The target is a metazoan LYR motif-containing protein 4B-like, possibly a single domain of it.

Target sequence: MAASEAKVFLSLYRQLLRESGKFSSYNFRNYFVRRVRDDFRSELASGKPVVREEFLVSARDMLALVQRQAAVGNMYAAPKMVLEKAGQATPK

Starting nanobody, numbered sequentially along the chain: EVQLVESGGGLVQAGGSLGLSCSASGLALRVAEVGWYRQAPGKQREFVARIDVDDSTDYADTVKGRFTISRDNAKNTVYLQMNSLKPEDTAVYYCSSHFEDIAEYWGQGTLVTVSS

This is the structural model for those sequences.
């Protein structure tokens, strides 16, 4: 039971980091990679014996968002593309 | 503030046993890889044992069959049971915790002395 939660936490971290690294926008890539690291580090250092369910829900939602936004941004990453700003629509 | 604290070290006769503990504050050990390392005077630090988040374990060849690593997540503590101790096991034992590229913590160490 606890090992299952730990595997989900680790899996989400790896997926989020990998997907955030796919942004063609240099600034968006750096922002999301840093945000993922900070959010997971804070949850680790919370002092709580379990990972919060609302953190996992939020992480899953962020993963879906990042996957969609990175895919769209990479499709339109030519020098003239207006879509360079689409990834900025939801920066945190 | 994150702290790892080792305890249980001491003097023991060859063939004896000791149990080491690594307790964490400010850090959830259940989601991290936890390892034991040791350093004898004048030697390089060497790997002893590791327990991963799925409770899979790994041991250095020199301690296999004699040492057992385990975890108690309710107490946020990892243990190293050391049996059939030899003088060559004399070292400062360190607990370490890792989570990917964002967290790496080390304790201050606990001395184990095995006399013949």
């Amino acid at each position: 039971m606890a090992a299952s939660e730990a595997k989900v936490f680790l899996s989400l971290y790896r997926q989020l980091l990998r997907e955030s690294g796919k942004f063609s926008s240099y600034n968006f890539r750096n922002y999301f990679v840093r945000r993922v690291r900070d959010d997971f580090r804070s949850e680790l250092a919370s002092g709580k014996p379990v990972v919060r369910e609302e953190f996992l829900v939020s992480a899953r939602d962020m993963l879906a968002l990042v996957q969609r936004q990175a895919a769209v941004g990479n499709m339109y990453a030519a020098p003239k593309m207006v879509l360079e700003k689409a990834g900025q629509a939801t920066p945190k | 503030e994150v702290q790892l604290v080792e305890s249980g070290g001491g003097l023991v006769q060859a063939g004896g046993s000791l149990g080491l503990s690594c307790s964490a504050s400010g850090l959830a050990l259940r989601v991290a890889e936890v390892g034991w390392y040791r350093q004898a005077p004048g030697k390089q630090r060497e790997f002893v044992a590791r327990i991963d988040v799925d409770d899979s374990t790994d041991y250095a060849d020199t301690v296999k069959g004699r040492f057992t690593i385990s975890r108690d997540n309710a107490k946020n503590t990892v243990y190293l049971q050391m049996n059939s101790l030899k003088p060559e096991d004399t070292a400062v034992y360190y607990c370490s915790s890792h989570f990917e590229d964002i967290a790496e913590y080390w304790g201050q160490g606990t001395l184990v002395t095995v006399s013949s």

All structures here are computed, and every statement about binding is a prediction drawn from a modeled interface, not a measurement.

The first candidate carries A28->E/E100->L/I102->L. In the starting nanobody, which serves as the template, A28 of CDR1 grazes the target's L44 and K48. In CDR3, E100 lies against target residues L10, Y13 and R14 and forms a salt bridge with R14. Its neighbor I102 nestles among the target's Y13, R37, F40, R41 and L44, with its backbone hydrogen-bonded to R41. Together the mutations are expected to hurt binding severely, and the candidate has no reliable modeled position on the target. Leucine cannot keep the salt bridge at 100, and at 102 it branches differently from isoleucine, but the blame cannot be divided among simultaneous changes.

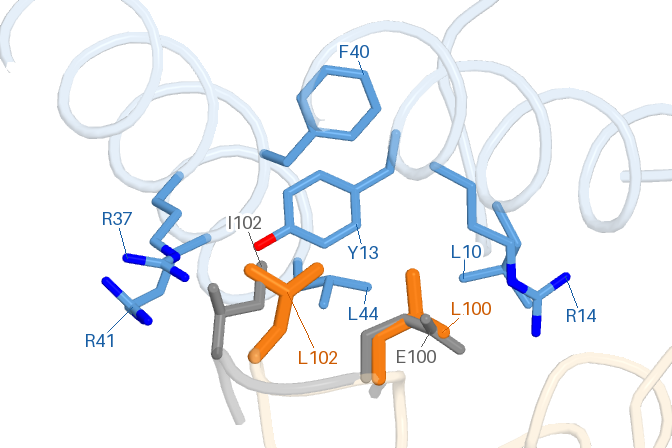
I102->L and E100->L beside target residues Y13, R14, F40 and R41, with old side chains in gray, new ones in orange and the target's residues in blue. Here and below, any dashes link polar atoms that lie close in one sampled model; the text goes by what most predictions agree on, which may be fewer bonds.

The next candidate makes the single mutation D101->Y in CDR3. The template's aspartate forms a hydrogen bond with the target's Y13 and a salt bridge with its R37. Tyrosine here is expected to hurt greatly, and no trustworthy complex emerges. A short carboxylate can accept a hydrogen bond and pair with an arginine at once. Tyrosine is neutral and carries its hydroxyl much farther from the backbone, so it probably cannot fill either role in the same way.

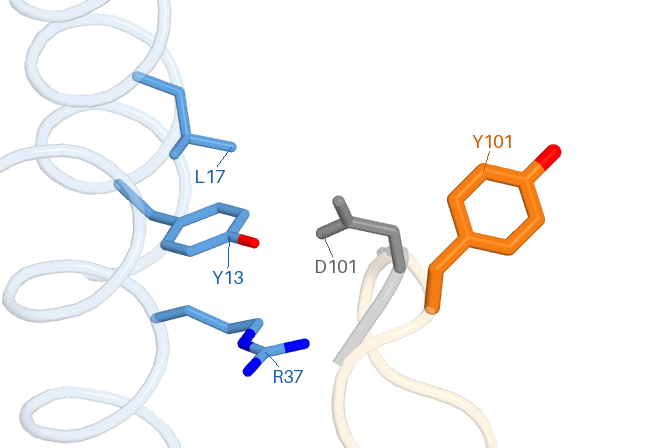
D101->Y with target residues Y13, L17 and R37.

F99->G removes a CDR3 side chain that rests on the target's F9, L10, Y13 and L44. A large loss of binding is expected, and the nanobody's placement becomes uncertain. These target residues form a largely nonpolar patch on its helices, well suited to an aromatic ring. Glycine would leave the patch uncovered and may also loosen the loop.

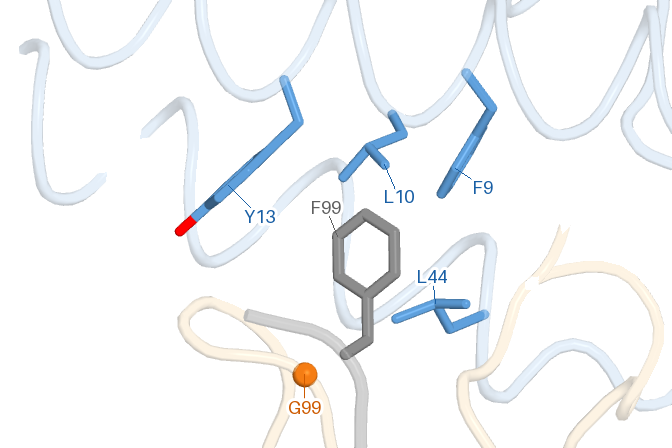
F99->G, laid onto the template's pose, with target residues F9, L10, Y13 and L44.

With F99->E, the ring covering that same patch gives way to an acidic side chain. This too is expected to hurt badly, with no dependable binding geometry. Burying a carboxylate means stripping away its water, and the phenylalanine's partners offer no positive charge in return, which is a likely cause.

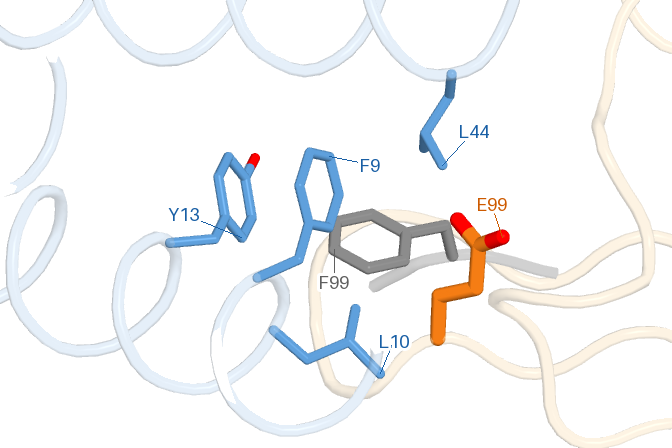
F99->E with target residues F9, L10, Y13 and L44.

F99->Y keeps the ring that meets the target's F9, L10, Y13 and L44, and adds a hydroxyl at its tip. Small as the change is, it is expected to hurt heavily, and the model again fails to settle on a complex. The tip of the ring may point into a spot with no room or no hydrogen-bond partner for the hydroxyl. Aromatic character alone appears not to be enough.

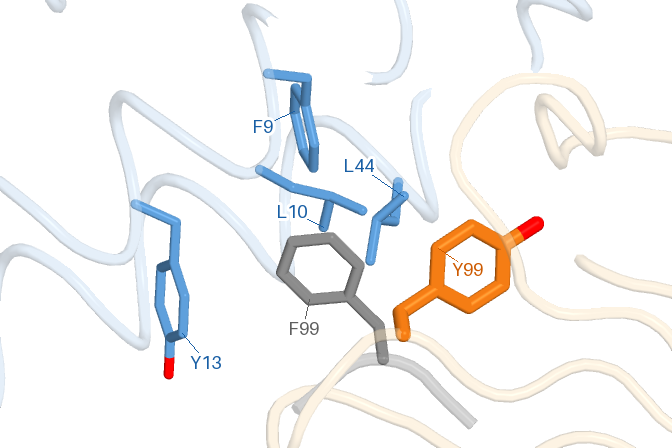
F99->Y with target residues F9, L10, Y13 and L44.

E100->K reverses the charge of the binder residue that lies along the target's L10 and Y13 and pairs with R14. The reversal is expected to hurt a great deal, and it leaves no credible docked structure. Lysine still has a long aliphatic stem, but its positive end would face an arginine, probably turning attraction into repulsion. The leucine tried here earlier also lacked the negative charge, though other mutations accompanied it.

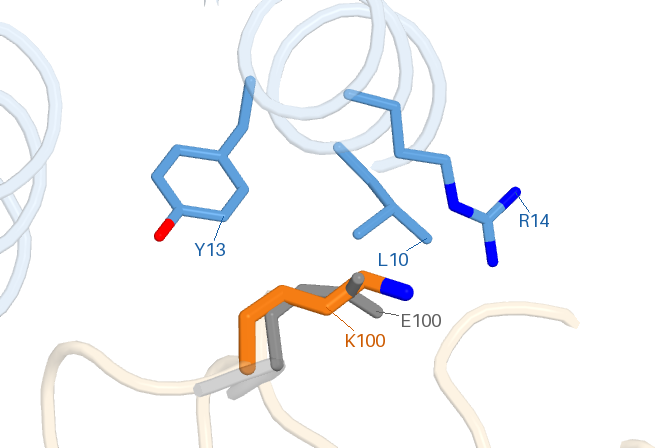
E100->K with target residues L10, Y13 and R14.

Farther along CDR3, A103->T enlarges a residue that only brushes the target's L44. The mutation is expected to make essentially no difference, and the template is kept. Threonine makes faint contact with the target's R41 and L44. Elsewhere, the binder's V31 picks up the target's V51, while its R30 loses a hydrogen bond to the P49 backbone and its E100 loses nonpolar contact with R14. Position 103 seems to lie at the rim, where a little extra bulk matters little.

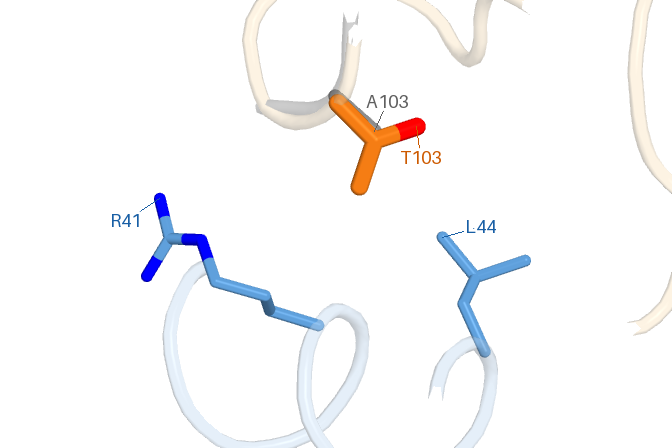
A103->T with target residues R41 and L44.

D101->S puts a small, neutral, polar residue in place of the aspartate that binds the target's Y13 and R37. It is expected to hurt, though less drastically than tyrosine, and its position on the target remains doubtful. A serine hydroxyl can form hydrogen bonds but not a salt bridge. Since both a large and a small neutral residue fall short, the missing charge is a likelier explanation than crowding alone.

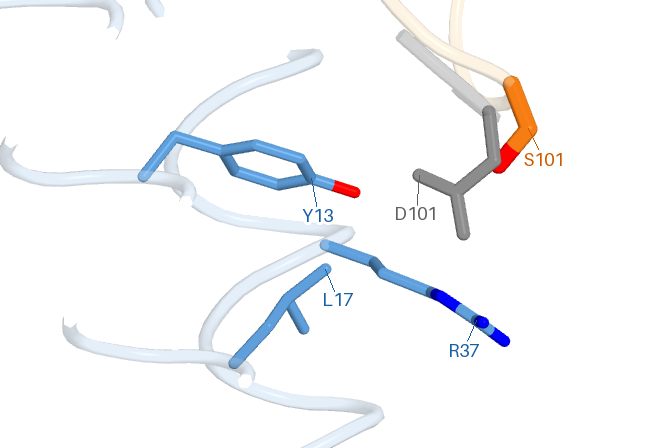
D101->S with target residues Y13, L17 and R37.

In CDR2, V53->Q replaces a valine that lightly touches the target's A6 and L10. This mutation is expected to help, and the candidate becomes the template. Glutamine touches the same residues just as lightly. Meanwhile the binder's R30 loses its hydrogen bonds to the backbone of target residues A2 and P49, and its E100 lies less closely against R14. The contacts do not explain the gain, although a polar side chain may be more at ease than valine at an exposed edge.

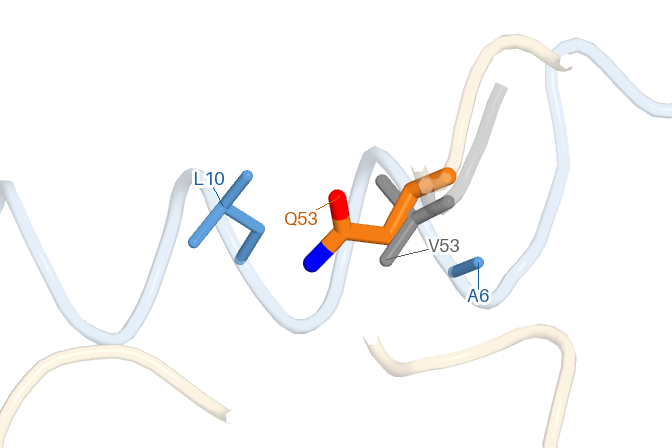
V53->Q with target residues A6 and L10.

On the template that now holds Q53, G26->L/V31->W/D54->W adds bulk to CDR1 and CDR2. The binder's G26 skims the target from L44 to G47, its V31 sits against A6, and its D54 leans on K7. The combination is expected to hurt sharply, and it yields no convincing complex. Tryptophan may be too large for the space that valine occupies against the helix, or the other substitutions may disturb their loops. None is tested alone.

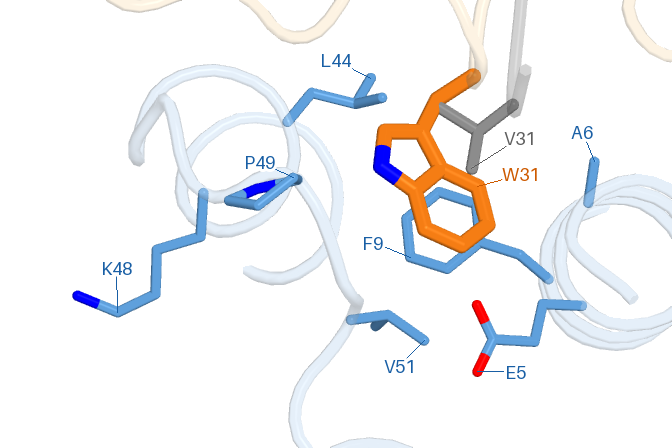
V31->W with target residues including E5, A6, F9 and V51.

D101->G removes the side chain that links CDR3 to the target's Y13 and R37. Glycine is expected to hurt binding very much, and no arrangement of the two proteins can be trusted. It offers neither charge nor a side-chain hydrogen bond, and it makes the backbone more flexible. That may be why serine, which keeps a polar group, carried the milder predicted penalty, although it was tried on the earlier template.

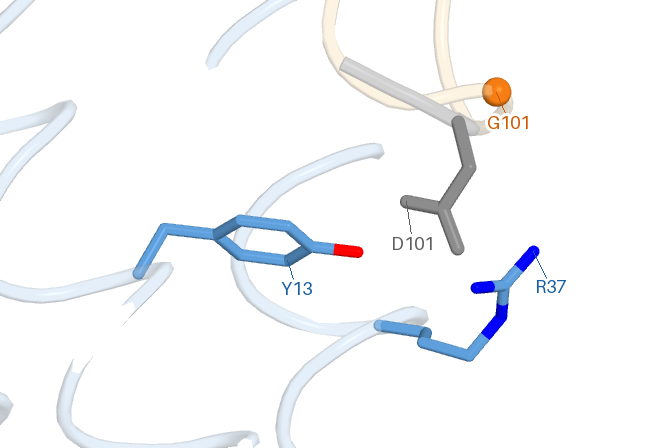
D101->G with target residues Y13 and R37.

L27->V/F99->L/D101->V installs aliphatic residues in CDR1 and CDR3. In the template, L27 contacts the target's L44, F99 covers F9, L10, Y13 and L44, and D101 engages Y13 and R37. A steep fall in binding is expected, with no reliable placement of the nanobody. Losing the aspartate could be sufficient, given the single mutations at 101. This candidate therefore says little about whether valine at 27 or leucine at 99 would be tolerated alone.

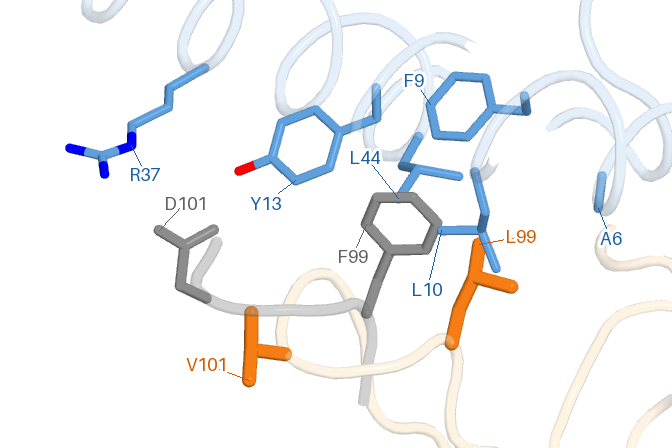
F99->L and D101->V with target residues F9, L10, Y13, R37 and L44.

A28->M lengthens a CDR1 side chain that, in the current template, rests against the target's P49. Methionine is expected to help, and it joins Q53 in a new template. It reaches the target's E43, K48, V50 and V51, and its backbone forms a hydrogen bond with that of L44. The binder's R30 regains its bond to the P49 backbone, while its V2 loses contact with A45 and its I102 with L44. A flexible, nonpolar chain probably suits this spot, where a target helix runs into a loop, because it can bend to meet both the valines and the aliphatic stems of charged residues.

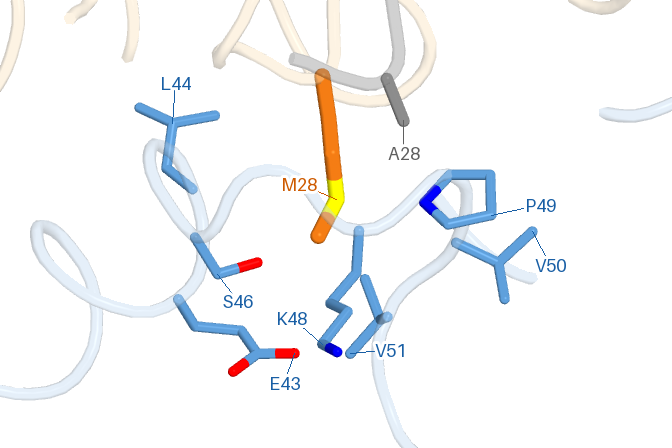
A28->M with target residues E43, L44, K48, V50 and V51.

Nearby in CDR1, G26->Y places a ring on a residue that has only glancing contact with the target's L44, A45, S46 and G47. It is expected neither to help nor to hurt appreciably, so glycine stays. Tyrosine lies against the target's G47 and forms a backbone-to-backbone hydrogen bond with it, and the binder's D54 comes to rest on K7. There is evidently room for a large residue, but a ring on an exposed loop may bury too little surface to matter.

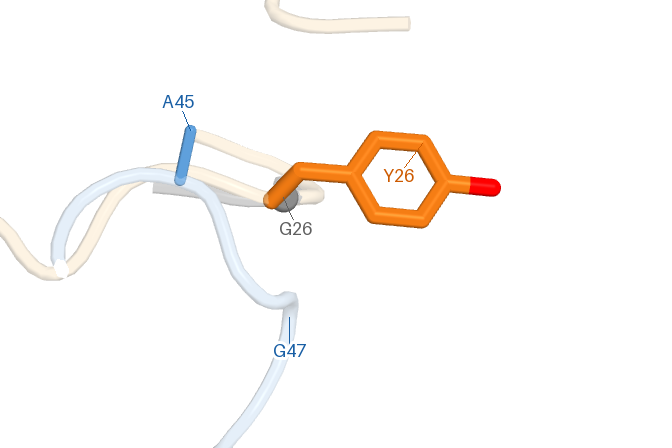
G26->Y with target residues A45 and G47.

R30->F exchanges polar interactions for nonpolar surface in CDR1. The arginine forms a salt bridge with the target's E5, donates a hydrogen bond to the P49 backbone and touches V50. Binding is expected to stay about the same, and the template keeps its arginine. Phenylalanine spreads over the target's A2, E5, P49, V50 and V51, while the binder's M28 gains L44 and G47 and loses V50. The new packing plausibly offsets the lost polar bonds, so this salt bridge looks more replaceable than those of CDR3.

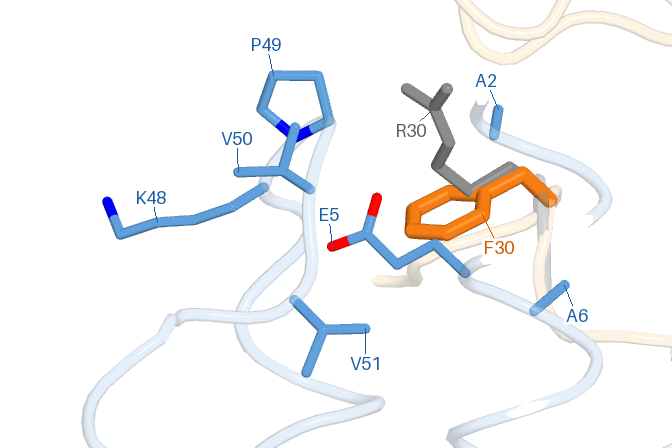
R30->F with target residues A2, E5, P49, V50 and V51.

D54->E/F99->W/E104->D makes conservative exchanges in CDR2 and CDR3. The template's D54 just reaches the target's A3 and K7, its F99 covers F9, L10, Y13 and L44, and its E104 has no lasting contact with the target. The set is expected to help, and all three mutations are carried forward. Tryptophan occupies the same patch as phenylalanine, E54 grazes K7, and D104 stays clear of the target. Elsewhere, the binder's V2 regains A45, its M28 side chain meets L44, and its G26 forms a backbone hydrogen bond with G47. The broader indole may cover the patch more fully, but no variant separates its effect from the others. Its acceptance does suggest that tyrosine's difficulty lay in the placement of the hydroxyl more than in overall size.

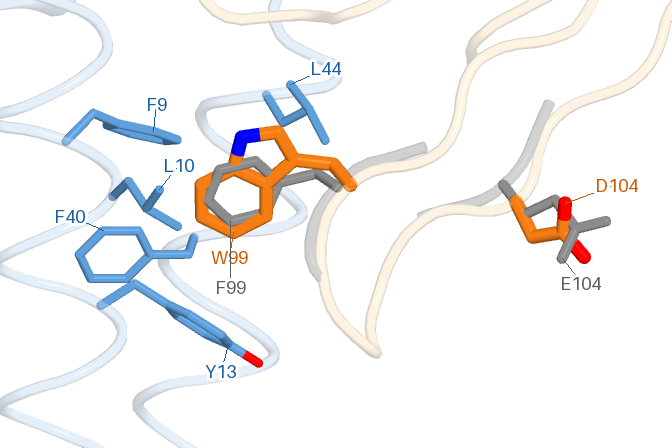
F99->W and E104->D with target residues F9, L10, Y13, F40 and L44.

That candidate is the best overall, differing from the start by A28->M/V53->Q/D54->E/F99->W/E104->D. It is predicted to bind far better than the starting nanobody, although its modeled interface is only moderately certain.

Final sequence: EVQLVESGGGLVQAGGSLGLSCSASGLMLRVAEVGWYRQAPGKQREFVARIDQEDSTDYADTVKGRFTISRDNAKNTVYLQMNSLKPEDTAVYYCSSHWEDIADYWGQGTLVTVSS

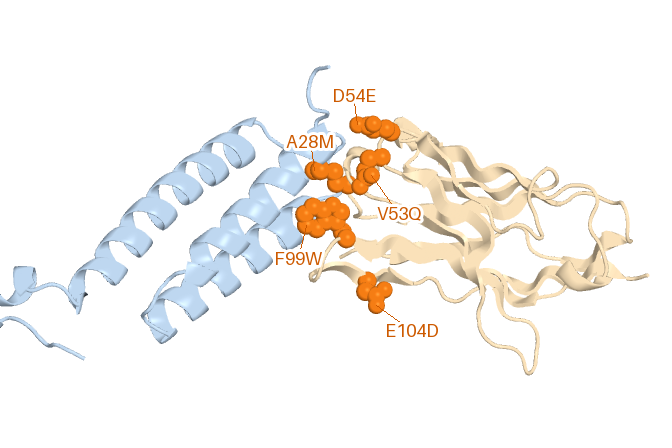
The final complex, with the target in pale blue, the binder in pale orange and the side chains that differ from the start as orange spheres.

The predictions favor a binder whose CDR3 combines a nonpolar anchor with acidic neighbors. Position 99 does best with phenylalanine or tryptophan over the target's F9, L10, Y13 and L44, and poorly with glycine, glutamate or tyrosine. Glutamate at 100 suits the target's R14, and aspartate at 101 suits its Y13 and R37, so reversing the first charge or removing the second is best avoided. Isoleucine at 102 lies against the target's Y13, R37, F40 and R41, though its replacement is never tested alone.

Around that core, the models favor methionine at binder position 28, reaching toward the target's V50 and V51, and, for less clear reasons, glutamine at 53. The binder's L27 and V31 supply further nonpolar contact, and adding bulk at 26, 31 and 54 all at once is disfavored. The rim is more permissive: position 30 accepts arginine or phenylalanine, 26 glycine or tyrosine, and 103 alanine or threonine, with little predicted change in binding.